# Mutating a minibinder against an MPN domain protein

The surface this binder covers is one face of a target helix, where a phenylalanine sits among arginine, lysine and glutamine side chains, together with a neighbouring hydrophobic patch formed by strands and loops. It belongs to an MPN domain-containing protein from unclassified Alphaproteobacteria. The binder is a helical miniprotein of 67 residues.

Target sequence: MALPPVLAEQISALARAAHPAECCGLLEGVRAGDVIGVAALHPVRNRAGQPDRFDMDPRDQFAAQKAARANGRAIIGCYHSHPDGEARPSAHDLAGAGEADFLWLIAAGDALNAFVYRDGGFREVITGADWVTSSE

Starting binder: SEYNKYEDAIDDIKAVYRHIPGKARISSDIIVDYLSDVFRGDESDDVAAKAYFYRRIREALAEIARQ

A model of the two together, with the target as the first chain:
Amino acid sequence: MALPPVLAEQISALARAAHPAECCGLLEGVRAGDVIGVAALHPVRNRAGQPDRFDMDPRDQFAAQKAARANGRAIIGCYHSHPDGEARPSAHDLAGAGEADFLWLIAAGDALNAFVYRDGGFREVITGADWVTSSE
Amino acid sequence: SEYNKYEDAIDDIKAVYRHIPGKARISSDIIVDYLSDVFRGDESDDVAAKAYFYRRIREALAEIARQ
């Protein structure tokens, strides 16, 4: 399973608890060929003052990097919520993105959708079956 | 082993800037705090090695800022 259901449920719970603010965090996992597997979440403090964006606390980001390396894994993506929006990338998300094939999980209401950044944009990934993108 | 710890810290900083580069804006205070945590586990009090390492961090951040 590319995204364990328990982790998906945890993201949804974190999103509800943060409402009306965005929740955010990093995804620890592995890449094996065309498969991306999410193994753990790293919730991070959101320093944004506005509800339509996130600003991850840098200390929490460093801690996540260190913890993933200690587990023999990597940070392979991020997650955040859109409390009053859609489970799709915003203009603020696109402006922040840059790493090719980085996984973005976006929660809104009961929805949790997955995207990868590629070629200057986001491509939706089919959840629950296969996390392999149509690219690299 | 001591060299690996320093390089791992540099790699962590670079990774944060690589993942979401349009949102990667980290004050030097925060980077110094992270590096101080790394050095807390260092039994050596080598001032020259620490000075060299901080210079390398400054160079890496300047390179990132030019992107």

The structures are modelled, and every verdict on binding is a prediction drawn from them rather than a measurement.

At the start, the binder's first helix sets D8 and D12 against target R69, I13 and V16 against target F62, and R18 and H19 against target E99. The following loop puts I20 on the hydrophobic patch, while the second helix meets target P58, R59, F62 and K66. Each mutant is made from the best design so far and compared with it.

## H19→F/K23→H

H19→F/K23→H is predicted to be harmful. At the end of the first helix, H19 hydrogen-bonds to target Q65 and E99; phenylalanine cannot, and lies instead among hydrophobic target residues including F54, M56 and W104. In the loop, H23 loses the lysine's bond to the backbone of target F54. The binder shifts, and the new packing apparently fails to repay the lost polar contacts.

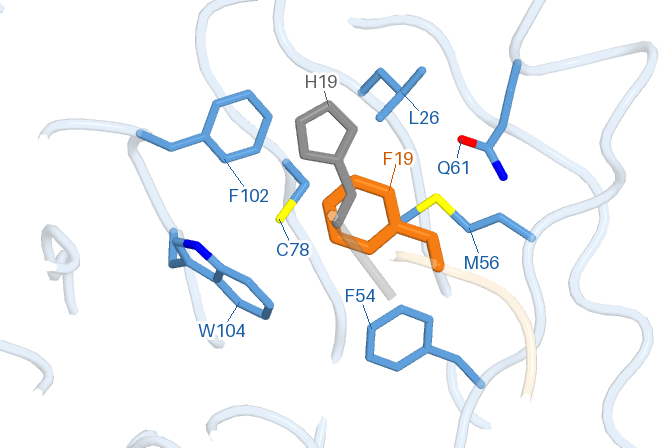
H19→F near target F54, M56 and W104, with the old binder laid onto the new pose, the old side chain gray, the new one orange and target residues blue. Only one of the repeated predictions is pictured each time, with dashes for its possible hydrogen bonds; the discussion ignores those that don't recur across predictions.

## D12→Q/I13→F

The prediction for D12→Q/I13→F, both in the first helix, is strongly harmful. The original residues supply a salt bridge to target R69 and packing against target F62. The mutant cannot be placed reliably, so lost charge and added bulk are only plausible causes.

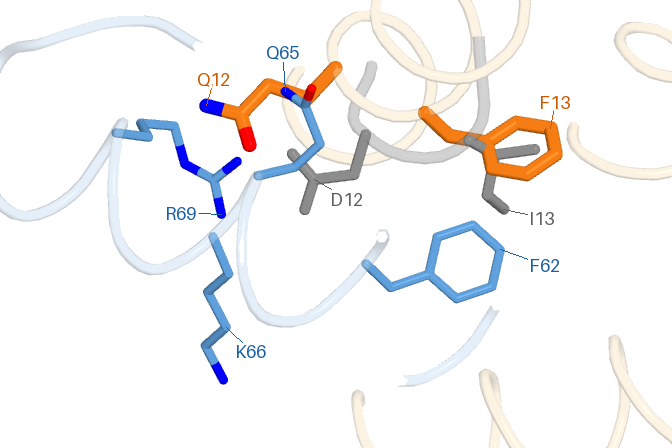
D12→Q/I13→F laid onto the earlier pose, beside target F62, Q65, K66 and R69.

## A15→I/K23→E

A15→I/K23→E is also expected to be very harmful. Binder A15 only grazes target Q65, whereas K23 lies against target F54 and G96. One mutation enlarges a peripheral helix residue and the other reverses a loop charge, but no trustworthy pose emerges to show which matters.

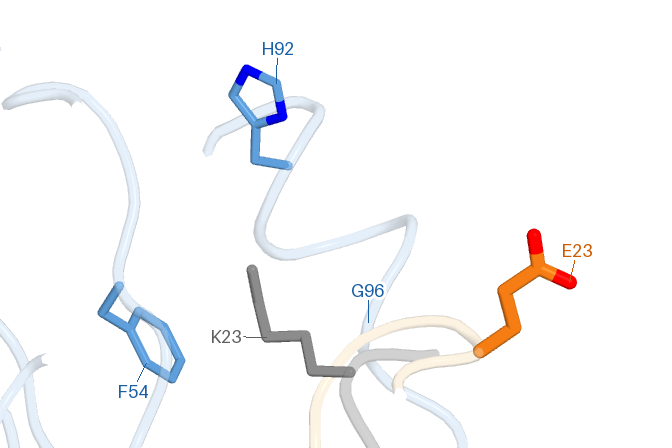
K23→E on the earlier pose, with target F54, H92 and G96.

## I13→K/Y34→R

Introducing I13→K/Y34→R is predicted to do great harm. I13 and Y34 converge on target F62 from the first and second helices. The mutant's position is uncertain, but positive charges probably make poor substitutes for that packing, given the basic target residues around the ring.

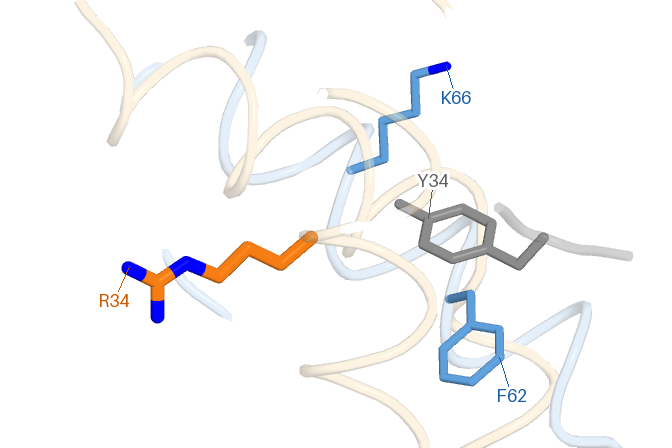
Y34→R on the earlier pose, with target F62 and K66.

## D12→I/I26→L

D12→I/I26→L comes out as very harmful in the model. I12 rests on target F62, Q65, K66 and R69 but cannot form the aspartate's salt bridge, and binder D8 stops packing against R69. In the loop, L26 keeps target P58 and lets go of F62. Either loss could contribute.

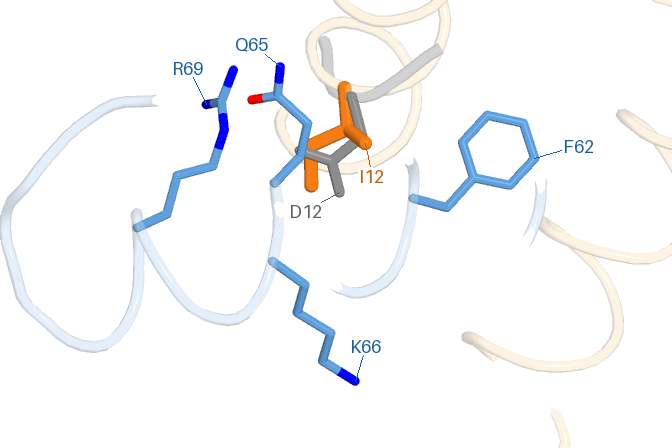
D12→I among target F62, Q65, K66 and R69.

## D12→N/K23→R

The pair D12→N/K23→R is predicted to be severely harmful. Asparagine keeps the aspartate's shape without the charge that pairs with target R69, while arginine keeps the lysine's charge but brings a larger group to the position beside target F54. No dependable pose remains to separate these effects.

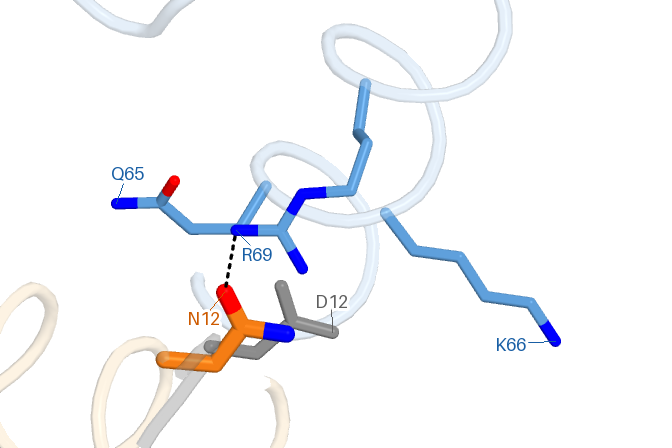
D12→N beside target Q65, K66 and R69.

## G22→P/Y34→D

With G22→P/Y34→D, the computed effect is very harmful. The loop loses the backbone hydrogen bond between G22 and target G96, perhaps because proline restricts its shape. D34 abandons target F62 for a salt bridge with R47, and in the shifted pose the second helix loses contacts with target P58 and R59.

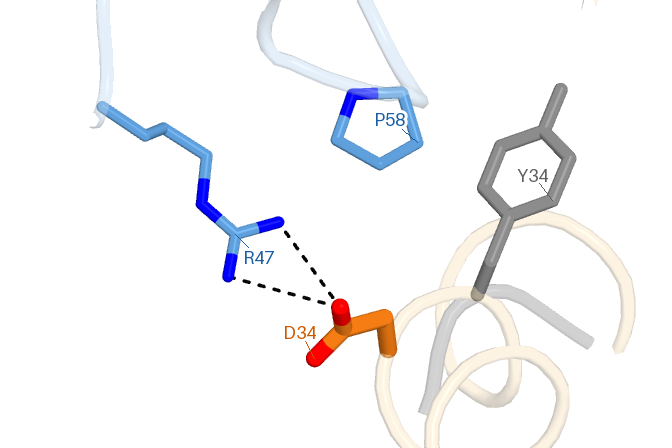
Y34→D with target R47 and P58, the old binder laid onto the new pose.

## D12→N/A15→S

D12→N/A15→S is predicted to be highly harmful. It removes the charge facing target R69 and alters a marginal contact with target Q65, leaving no reliable pose. Every mutant so far that neutralises D12 fares badly, which implicates the charge, although each carries another mutation.

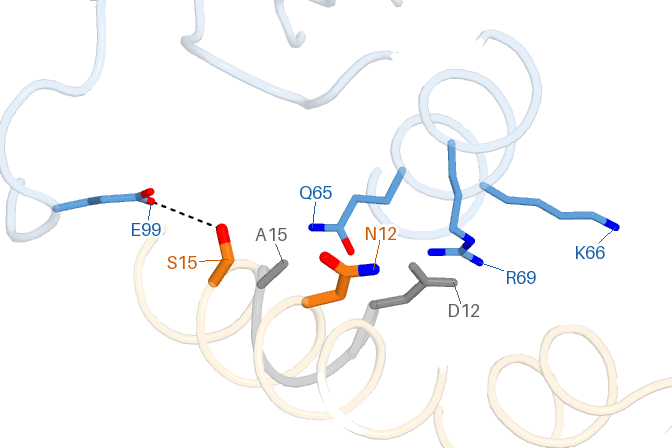
D12→N/A15→S with target Q65, K66, R69 and E99.

## I13→V/I20→S

I13→V/I20→S is predicted to be helpful and becomes the best design so far. The shorter V13 still reaches target F62. S20 gives up the isoleucine's packing around target F54, F102 and W104 and hydrogen-bonds to Q61, while binder P21 gains contact with target M56. A small polar residue may let the loop settle better, though the valine could share the credit. The gain comes despite a lost salt bridge between binder D33 and target R59.

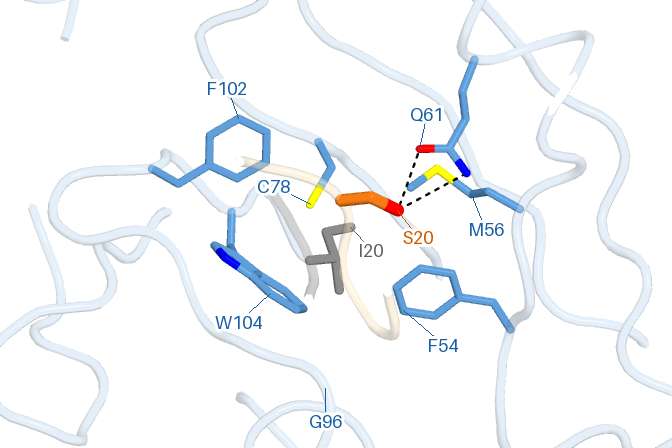
I20→S with target F54, M56, Q61, F102 and W104.

## H19→Q/Y34→H

The model finds H19→Q/Y34→H harmful. Q19 keeps the hydrogen bond to target Q65 and adds others to E99 and the I75 backbone, and H34 still touches target F62. Some contacts slip elsewhere, including binder D12 against target K66, but those at the mutated positions do not explain the decline.

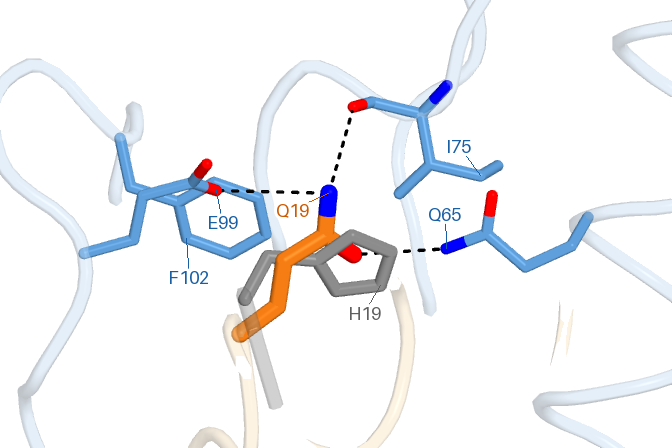
H19→Q with target Q65, I75, E99 and F102.

## D12→L/Y34→L

A strongly harmful effect is predicted for D12→L/Y34→L. The leucines remove both the carboxylate facing target R69 and the aromatic ring against target F62. Hydrophobicity alone seems inadequate at one or both sites, though the mutant cannot be positioned with confidence.

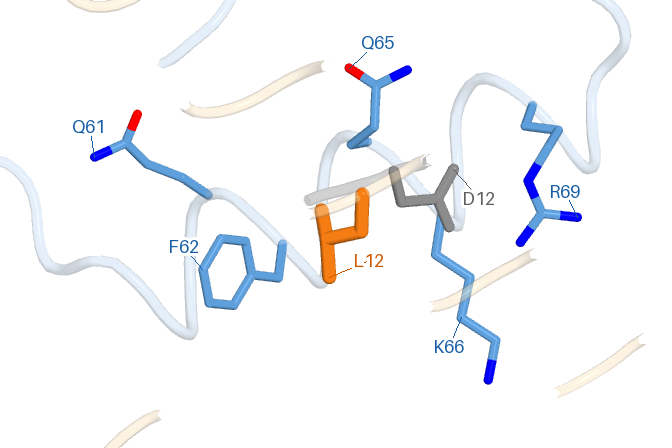
D12→L on the earlier pose, with target F62, Q65, K66 and R69.

## D12→E/H19→S

D12→E/H19→S is expected to be harmful. E12 preserves the salt bridge to target R69, which may be why the decline is smaller than in mutants that neutralise this position. The short S19 retains target F102 but loses Q65, I75 and E99, and binder P21 comes off target M56.

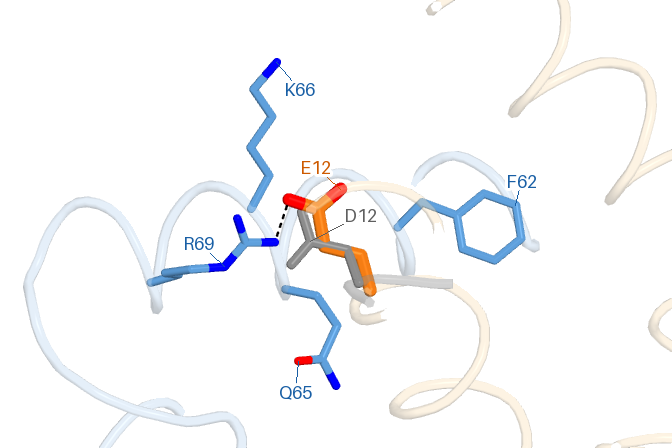
D12→E beside target F62, Q65, K66 and R69.

## V13→L/S20→L

For V13→L/S20→L, the predicted effect is harmful. L13 touches target F62 as valine does, and L20 trades the hydrogen bond to target Q61 for packing on F54, M56 and W104. Meanwhile the first helix loses contacts with target Q65 and K66. This again suggests that smaller residues suit this pair of positions, without showing which matters more.

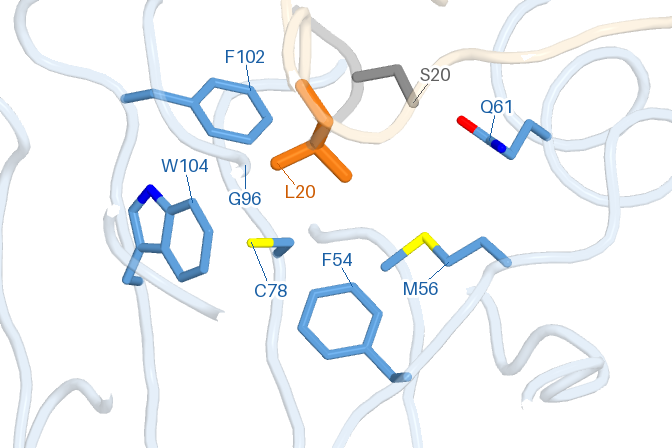
S20→L with target F54, M56, Q61 and W104.

## H19→Q/G22→N

H19→Q/G22→N is predicted to be helpful, and both mutations join V13 and S20 in the best design so far. Q19 exchanges the histidine's bond to target Q65 for one to the I75 backbone. N22 gives up the glycine's bond to target G96 and bonds to the backbone of F54 and M56, a task well suited to an amide that both donates and accepts hydrogen bonds. Binder P21 now reaches target G96, and binder R25 meets target R47. Since Q19 also appears in a losing mutant, N22 is the likelier source of the gain, but it is not tested alone.

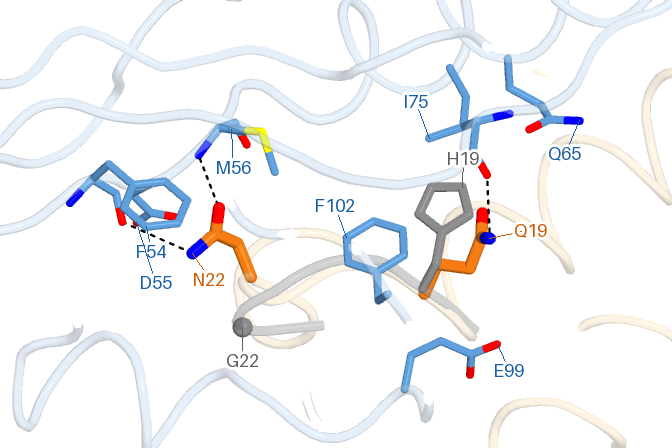
H19→Q/G22→N with target F54, D55, M56, Q65, I75 and E99.

## P21→Q/R25→G

The loop mutations P21→Q/R25→G are predicted to be very harmful. Q21 keeps much of the proline's packing but loses target M56. G25 makes a backbone hydrogen bond to target R47, at the cost of the arginine's salt bridge with D55, and binder S20 releases target Q61. Removing a proline while adding a glycine probably loosens the loop as well.

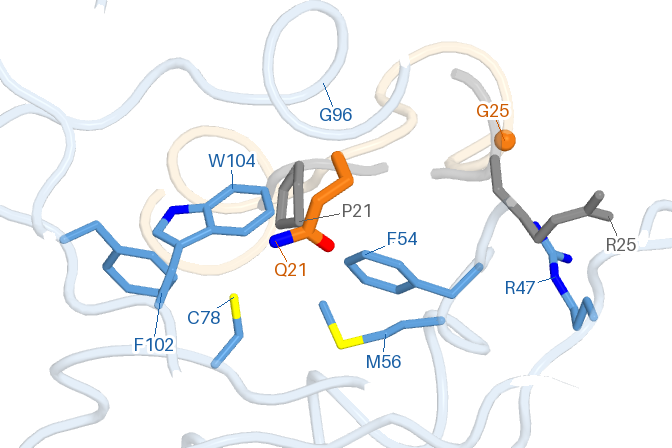
P21→Q/R25→G with target R47, F54, M56, G96 and W104.

## D33→A/E63→A

D33→A/E63→A is computed to be harmful. In the best design so far, D33 on the second helix again pairs with target R59, and alanine removes that bridge. Binder R25 also leaves target R47. Binder position 63, on the third helix, has no lasting target contact before or after, so any effect there is presumably indirect.

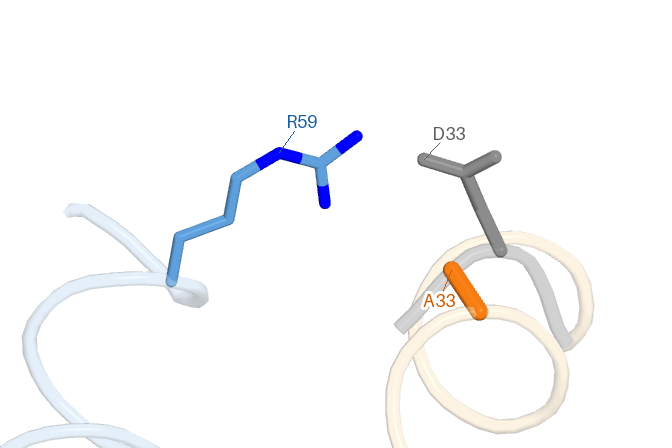
D33→A beside target R59.

## P21→E/Y34→M

Modelling marks P21→E/Y34→M as harmful. E21 bonds to the backbone of target M56, but loses W104 and brings a negative charge close to D55, where repulsion is likely. Binder N22 also loses its bond to target F54. M34 spreads across target P58, R59 and F62, yet that wider contact does not rescue the pair.

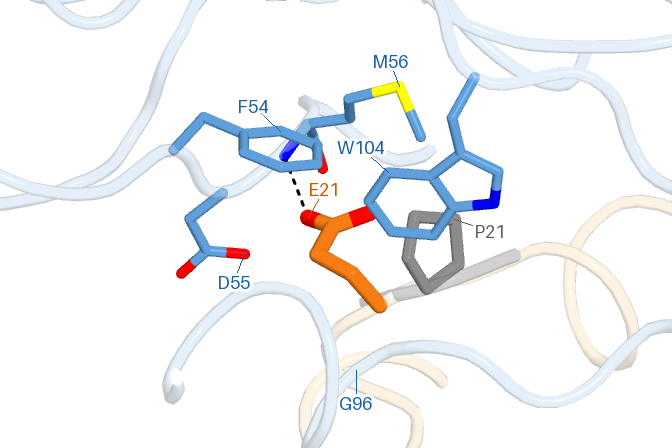
P21→E with target F54, D55, M56, G96 and W104.

## P21→Q/I30→A

P21→Q/I30→A is predicted to be strongly harmful. Q21 here loses both M56 and W104 of the target, and A30 on the second helix only brushes target P58, where isoleucine packs. Binder Q19 also loses its bond to target I75. Thinner hydrophobic contact at both mutated sites is a reasonable explanation.

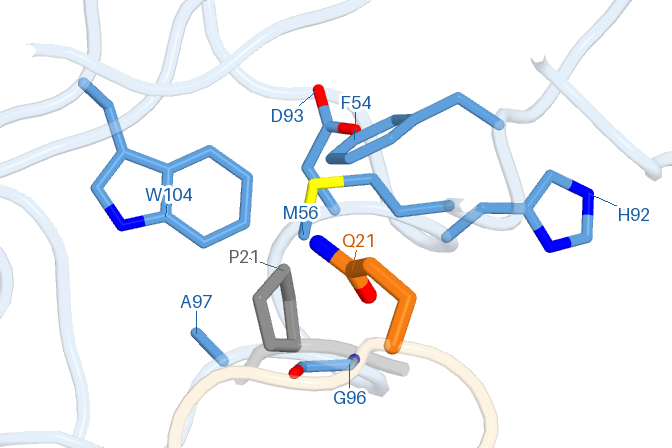
P21→Q with target F54, M56, G96 and W104.

## D33→A/Y34→H

D33→A/Y34→H is predicted to be harmless, essentially neutral, so the best design so far stays unchanged. A33 loses the salt bridge to target R59, H34 keeps a ring against target F62, and binder N22 gains packing on target F54. The bridge thus looks dispensable here. Both mutations also occur in harmful pairs, and the contacts do not clearly explain the difference.

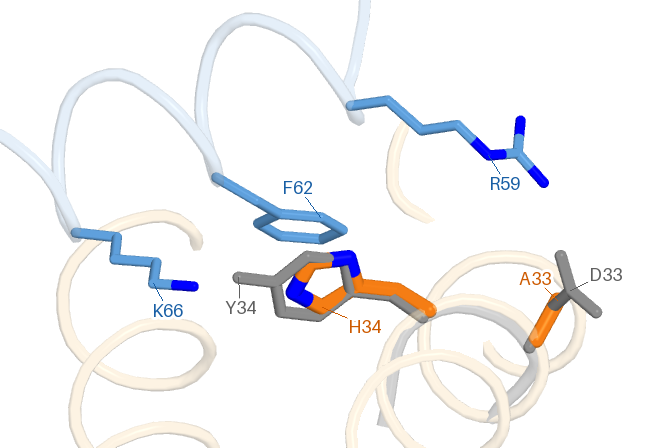
D33→A/Y34→H with target R59, F62 and K66.

## The design with I13→V/H19→Q/I20→S/G22→N

The overall best design carries I13→V/H19→Q/I20→S/G22→N. It is predicted to bind far better than the starting design, and its interface is modelled with confidence.

Final binder: SEYNKYEDAIDDVKAVYRQSPNKARISSDIIVDYLSDVFRGDESDDVAAKAYFYRRIREALAEIARQ

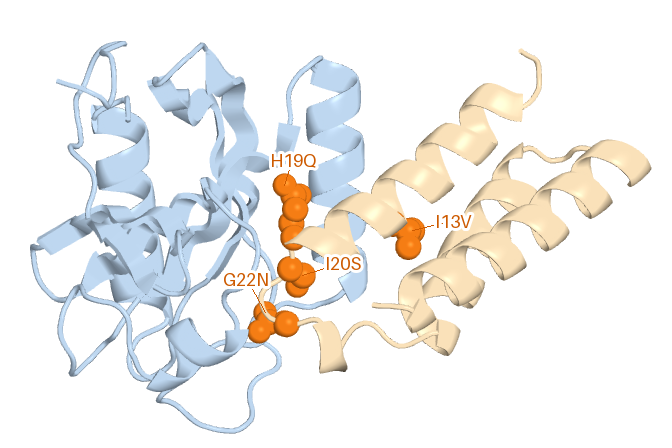
The whole final complex, with the target pale blue, the binder pale orange and the side chains that differ from the start as orange spheres.

## What this target wants from a binder

Because the mutations come in pairs, preferences at single positions are inferences. Along the target helix, the predictions favor an acid at binder position 12, with aspartate joining D8 against target R69. They also favor uncharged packing around target F62 and P58, supplied by binder V13, V16, I26, I30 and a ring at 34.

Around the hydrophobic patch, the predictions favor proline at binder position 21 against target F54, M56 and W104, flanked by hydrogen-bonding side chains: Q19 to the target I75 backbone, a small S20 to target Q61, and N22 to the backbone of target F54 and M56. At the edges, binder R18 and R25 pair with target E99 and D55, while the bridge from binder D33 to target R59 seems less essential.

The binder changes that the predictions argue against are neutralising position 12, placing charges at 13 or 34, enlarging 13 and 20 together, and replacing P21, especially while also trimming R25 or I30.